The target is the putative transcriptional regulatory protein MJ0173 from Methanocaldococcus jannaschii: MVEDSFLTDTQIKVLKLRKKGLTQEEIAKMLGTSRANISMIEKRAKENIKKAYNTIKIYNRIMAPLSIEIEEGTDVLEIPDIVFKKADEEGIKVKYNTLELIELIKENASEFIEKRTVKKKFKIYILENGDLDVGGS

The starting binder is a 120-residue nanobody: EVQLLESGGGEVQPGGSLRLSCAASGFTFSEVLDSWYRQAPGKQREWVSVITQSGSTHYAESVKGRFTISRDNAKNTLYLQMSSLRAEDTAVYYCAKYRFDDDLNYETYWGQGTLVTVKP

In silico complex, binder last:
């Protein structure tokens, strides 16, 4: 029995055929439908995958044992110390070293940062597995 | 021209201690992360420890509680005090300095390395 998911059986079939290298037109011929219909099915499959990923992110933030608010004006290079201190207080092992944390913040919190300084406060969530997530509010 | 020179490596028995030094010369900037890395034979280089400009320290889990990073700004020298050494700590140890610009891009400066051998 296939597990219940946000992907329909047809969406799964289309994704598998695309992975094998078939064009949307080739898939349409195989399934007896239009290329436009295959394009729509593929688009909706990708939207469902994105929603599922975001659902997991939201759940992980809700269940996170720790969240840390990073105040406006904070030097980005000092954020890892804040994270490590809070994680140590809670007995949580953080997955990343200092340089990796700085790069993660640069990549995922860019909208909250101007140059090396936090321009808008944001939260860092420390997940149960020691991974981190960044978000507003 | 920035040059980093590690010293203090050598052979040691299990459970022993060594203190590594990294002397910097040609240094023209003050806002850096100072780090130690190591590379065991046949393995990729791995991060060991960091000390930030503010003096905060962090360690790889494999060395936590046994290694201590410190810095003497007057001597422009970075240290790694290693204790309770194990065979698994055998590696060439490298110091590294990271200089960040205002956009959080960085340049990395590496030393040539110093060999630490922990006898079986």
């Amino acid at each position: 029995m296939v597990e219940d998911s946000f992907l329909t059986d047809t969406q799964i079939k289309v994704l598998k055929l695309r992975k094998k290298g078939l064009t949307q037109e080739e898939i349409a011929k195989m399934l007896g439908t239009s290329r436009a219909n295959i394009s729509m099915i593929e688009k909706r499959a990708k939207e469902n995958i994105k929603k599922a990923y975001n659902t997991i992110k939201i759940y992980n933030r809700i269940m996170a044992p720790l969240s840390i608010e990073i105040e406006e004006g904070t030097d980005v290079l000092e954020i890892p110390d804040i994270v490590f201190k809070k994680a140590d207080e809670e007995g949580i092992k953080v997955k990343y070293n200092t340089l990796e944390l700085i790069e993660l913040i640069k990549e995922n919190a860019s909208e909250f940062i101007e140059k090396r300084t936090v321009k808008k406060k944001f939260k860092i969530y420390i997940l149960e597995n020691g991974d981190l997530d960044v978000g507003g509010s | 021209e920035v040059q980093l020179l590690e010293s203090g490596g050598g052979e040691v028995q299990p459970g022993g201690s060594l203190r590594l030094s990294c002397a910097a010369s040609g240094f023209t900037f003050s806002e850096v992360l100072d780090s130690w890395y190591r590379q065991a034979p046949g393995k990729q280089r791995e991060w060991v420890s960091v000390i930030t400009q503010s003096g905060s320290t962090h360690y790889a889990e494999s060395v936590k509680g046994r290694f201590t990073i410190s810095r003497d700004n007057a001597k422009n020298t970075l240290y790694l005090q290693m204790s309770s050494l194990r065979a698994e700590d055998t590696a060439v140890y490298y110091c590294a300095k990271y200089r960040f610009d205002d956009d959080l891009n960085y340049e990395t400066y590496w030393g040539q390395g110093t060999l630490v051998t922990v006898k079986p």

The site is mostly helical. Target residues V76, L77, F84, L99 and I102 offer nonpolar surface among polar neighbours such as D81, T98, E103 and K106, while loops contribute K93, N97, K115 and R116. The nanobody meets them with all three CDR loops and some framework. Numbering is sequential along each chain, with no antibody scheme applied. All structures and binding effects here are model predictions, not experimental findings.

Each candidate is built on and compared with the reference, the best design so far.

The first swap is F to W at position 100, in CDR3, and it ranks about the same as the start. W100 covers the target's L77, L99 and I102 just as F100 does, so the larger ring reaches no new partner. Elsewhere, the binder's V32 and L104 pick up L77 while its Y106 lets go of E103. F100 stays.

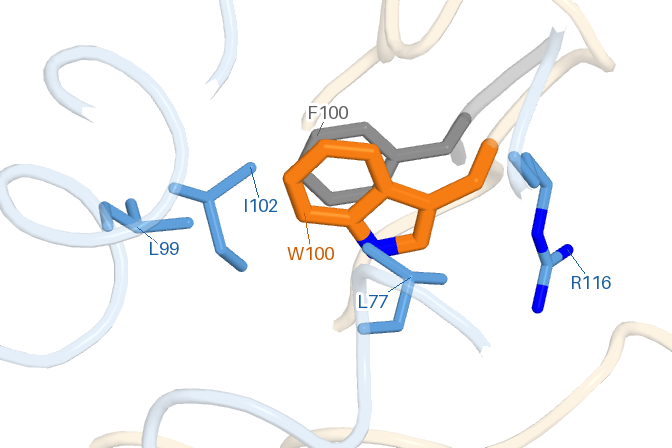
F to W at position 100, with the old side chain in gray, the new one in orange, and target residues L77, L99, I102 and R116 in blue. In every panel, a dashed line is a polar contact in that particular model; a bond that most other predictions lack is treated as absent in the text.

Next, F to V at position 100 is combined with L to W at 104 and Y to W at 106. This candidate ranks worse and is dropped. The original side chains span target residues V76, L77, L99 and I102, among others, but the new complex cannot be modelled reliably. Shrinking one while enlarging the others may spoil the fit, though no single swap can be blamed.

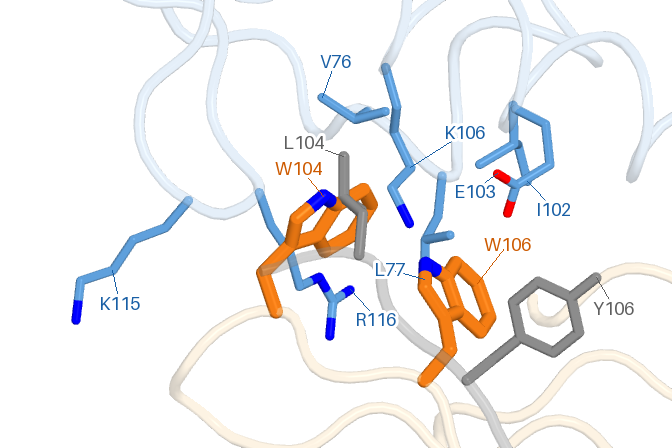
L to W at position 104 and Y to W at 106, with target residues including V76, E103, K106 and R116.

Changing S to G at position 30, in CDR1, leaves the ranking essentially unchanged. Neither residue keeps a steady hold on the target, which probably explains the indifference. The reference keeps S30.

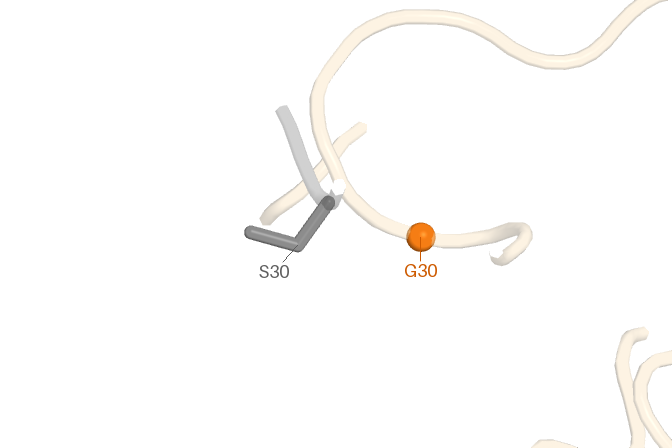
S to G at position 30, with the old binder laid onto the new pose and no target residue near enough to draw.

D to Q at position 102, in CDR3, also ranks level with the reference. D102 rests against the target's K115 and makes a backbone-to-backbone hydrogen bond with R116. Glutamine gives up the K115 contact but preserves that bond, which needs no side-chain atoms. The swap is not kept.

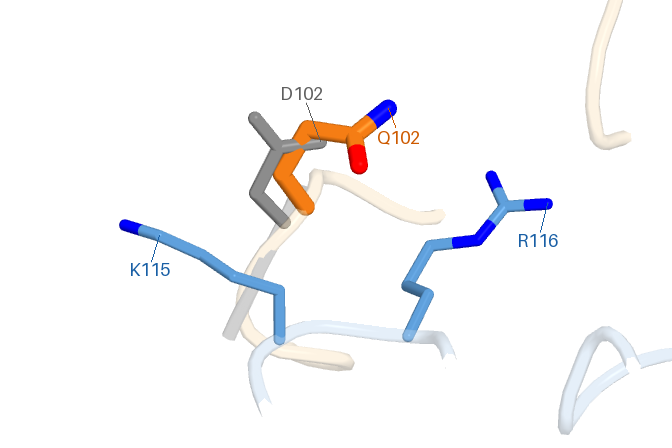
D to Q at position 102, beside target residues K115 and R116.

With D to E at position 102, the ranking again holds still. Glutamate retains the negative charge, the contact with target K115 and the backbone bond to R116. The position appears to tolerate extra length, and D102 remains.

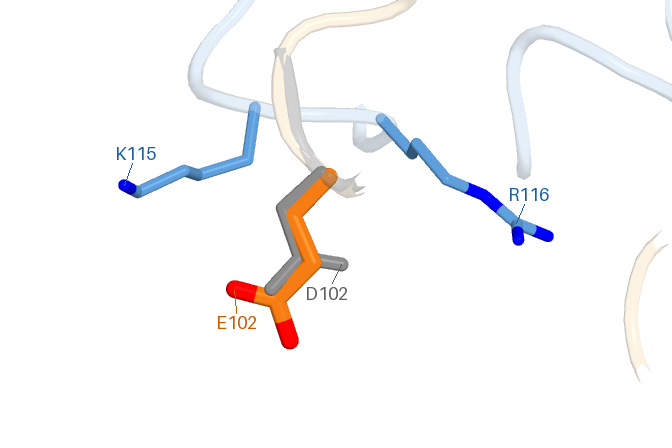
D to E at position 102, beside target residues K115 and R116.

The candidate with L to I at position 104 ranks about even. Leucine lies against the target's V76, K106 and R116. Isoleucine keeps these, reaches K115 and adds a backbone hydrogen bond to K106, while contacts elsewhere, including binder V50 with target T98, fall away. Either branched nonpolar side chain seems to suit this spot, and L104 stays.

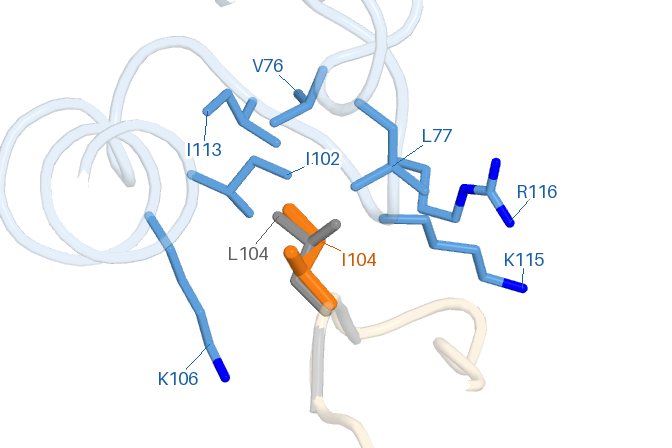
L to I at position 104, among target residues including V76, K106, K115 and R116.

V to N at position 50 and H to N at 58, both in CDR2, come together with L to Q at 104, and the combination ranks worse. N50 hydrogen-bonds to target T98, which valine simply touched. N58 stays against F84 and bonds to the backbone of Y96, while Q104 remains by V76 and bonds to the backbone of K115. Polar groups must shed water to enter an interface, and the new bonds may not repay that cost. The binder's Y106 also loses E103, and its E31 ends up near the like-charged target D75. None of these swaps is carried forward.

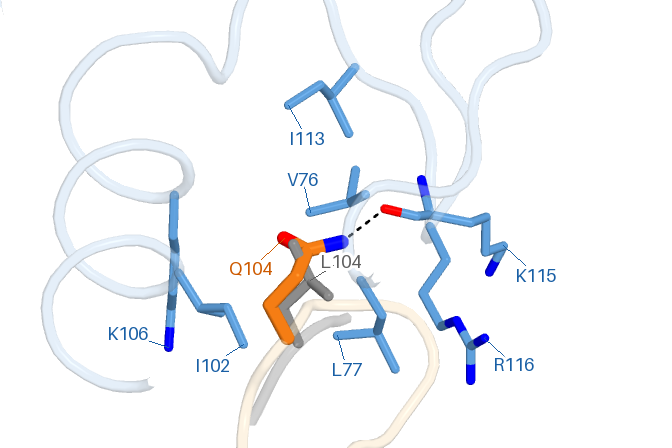
L to Q at position 104, with target residues including V76, I102, K106 and K115.

On its own, H to F at position 58 ranks worse. Histidine sits against the target's F84, and phenylalanine keeps that contact while extending to D81 and K85, so the contacts do not readily explain the drop. One possibility is that a ring unable to hydrogen-bond is a poor neighbour for charged D81. H58 is retained.

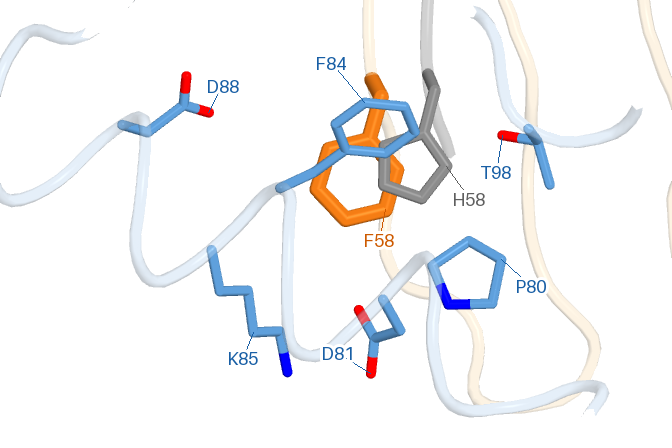
H to F at position 58, with target residues including D81, F84 and K85.

Another candidate carries S to Y at position 56, H to M at 58 and Y to M at 106. It ranks worse and is set aside. Y56 exchanges serine's hydrogen bond to target D81 for one to D88 and leans on F84, while M58 touches F84 and N97. M106 holds on to L99 but lacks tyrosine's bond to E103. The binder's W47 and V50 lose their partners too, suggesting a shifted fit that cannot be pinned on one swap.

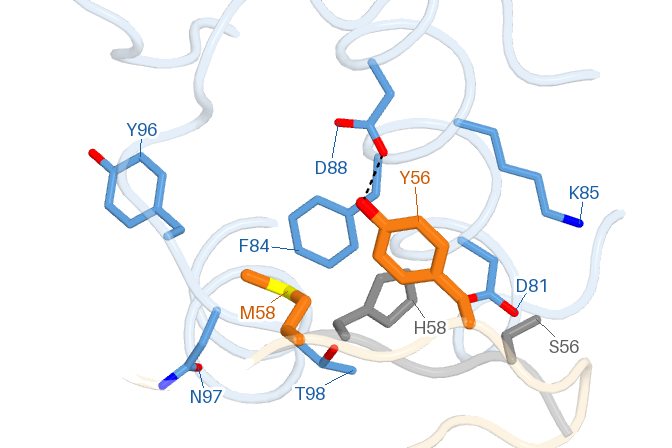
S to Y at position 56 and H to M at 58, with target residues including D81, F84, D88 and N97.

S to H at position 56 makes no real difference to the ranking. The hydrogen bond to target D81 becomes a simple contact, while gains and losses elsewhere appear to cancel. That particular bond seems dispensable, but the reference is left as it is.

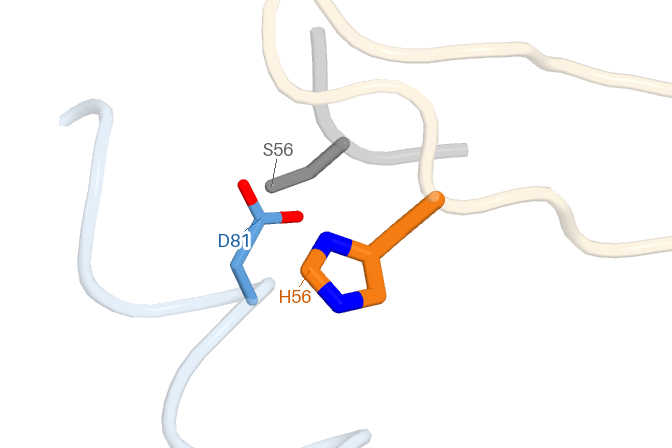
S to H at position 56, next to target residue D81.

Back in CDR1, E to N at position 31 ranks better and becomes the reference. Glutamate forms a salt bridge with the target's R116, whereas asparagine hydrogen-bonds to it and nestles against it. A short, neutral amide may fit more snugly and cost less to pull out of water, so an opposite charge is not automatically the best partner.

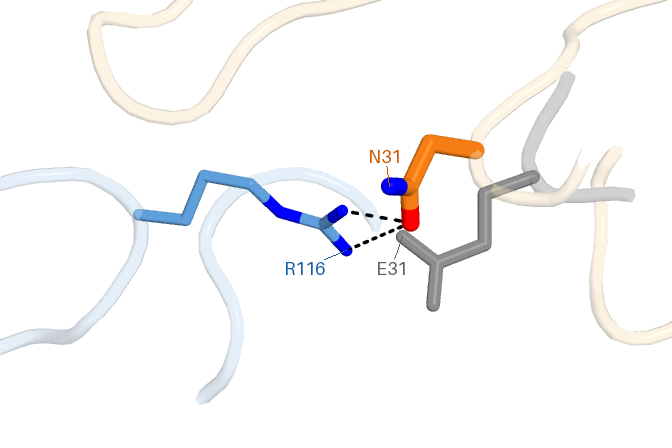
E to N at position 31, next to target residue R116.

With N31 in place, D to Q at position 101 ranks better again and is kept. Aspartate only grazes the target's R116, while Q101 makes a backbone hydrogen bond to it. Next door, the binder's D102 gains a salt bridge with target K115, and D103 comes to rest against the same lysine. Removing a charge from this run of aspartates may help CDR3 settle against the target loop.

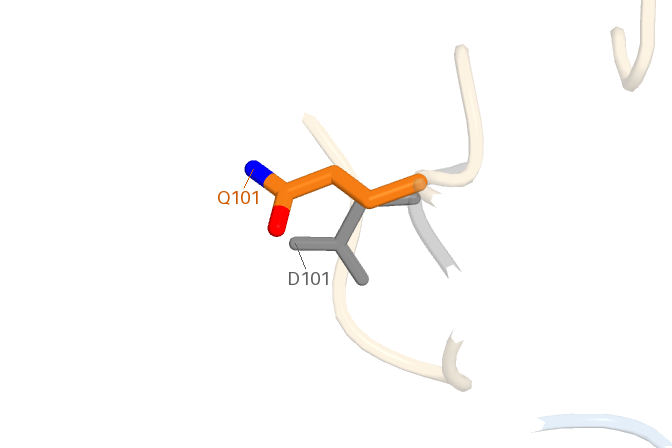
D to Q at position 101, with no target residue near enough to draw.

The following candidate has L to F at position 33, Q to I at 53 and Y to I at 98, one swap in each CDR. It ranks slightly better, and all three are carried forward. Position 33 moves from target T98 to L77, and I53 also reaches L77, where glutamine had no stable partner. I98 touches L99 as tyrosine did. The binder's T52 and S54 take over hydrogen bonding to D81 from S56, while Q101 loses its bond to R116 and E61 its salt bridge with K93. Fuller nonpolar cover of L77 is a plausible reason for the small gain, but the swaps are not tested separately.

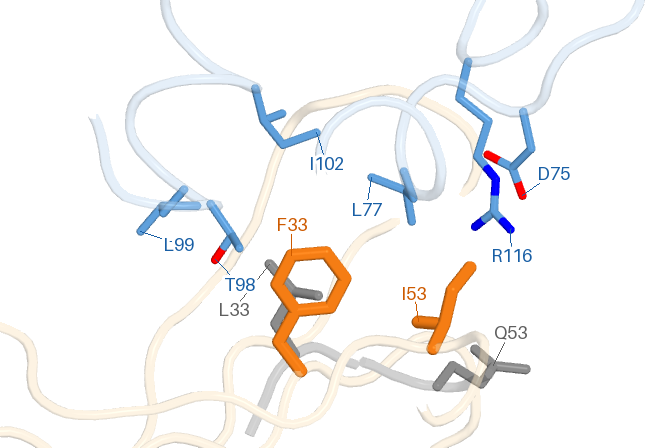
L to F at position 33 and Q to I at 53, with target residues including L77, T98 and L99.

N to E at position 105 ranks on a par with this new reference. A hydrogen bond to the target's K106 becomes a salt bridge, while the binder's F33 slips off L77 and its D103 off K115. The charge pair brings no clear predicted benefit, so N105 stays.

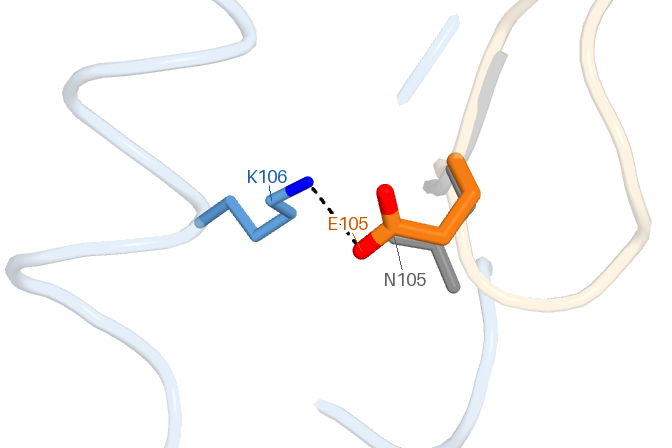
N to E at position 105, next to target residue K106.

When S to R at position 56 and L to D at 104 accompany N to E at 105, the candidate ranks far worse and is discarded. In the reference, S56 touches target D81, L104 meets V76, K106 and R116, and N105 bonds to K106. No trustworthy pose emerges for their replacements. Since E105 alone is tolerated, suspicion falls on the other swaps. Placing a charge against nonpolar V76 is a likely problem, though the bulky R56 may contribute.

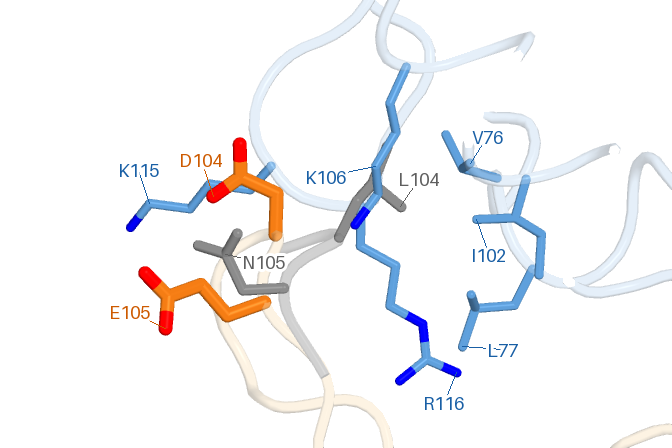
L to D at position 104 and N to E at 105, with target residues including V76, K106 and R116.

The best design overall carries N31, F33, I53, I98 and Q101: EVQLLESGGGEVQPGGSLRLSCAASGFTFSNVFDSWYRQAPGKQREWVSVITISGSTHYAESVKGRFTISRDNAKNTLYLQMSSLRAEDTAVYYCAKIRFQDDLNYETYWGQGTLVTVKP

It ranks far better than the start, and its interface is predicted with moderate confidence.

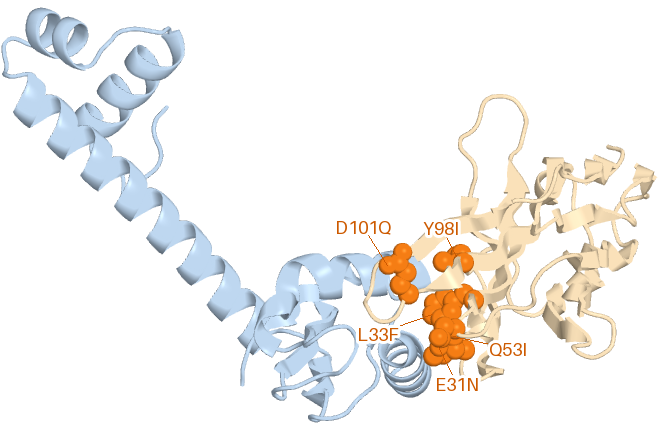
The final complex, with the target in pale blue, the binder in pale orange and the side chains that differ from the start as orange spheres.

For this target, the predictions favor a nonpolar centre supplied largely by CDR3. That means an aromatic ring at binder position 100 over the target's L77, L99 and I102, leucine or isoleucine at 104 against V76, and a tyrosine at 106 that both touches L99 and bonds to E103. The binder's F33, I53 and I98 help modestly as a group around L77 and L99, while W47 and V50 rest on N97 and T98.

Around that centre, they favor polar partners. The binder's T52, S54 and H58 hydrogen-bond to target D81, with H58 also lying against F84. Near the target's K115 and R116, neutral amides at binder positions 31 and 101 rank better than acids, whereas positions 102 and 105 accept either kind. The changes to avoid are phenylalanine at 58 and, on the less direct evidence of combined swaps, other replacements of H58, polar or charged residues at 104, and resizing positions 100, 104 and 106 all at once.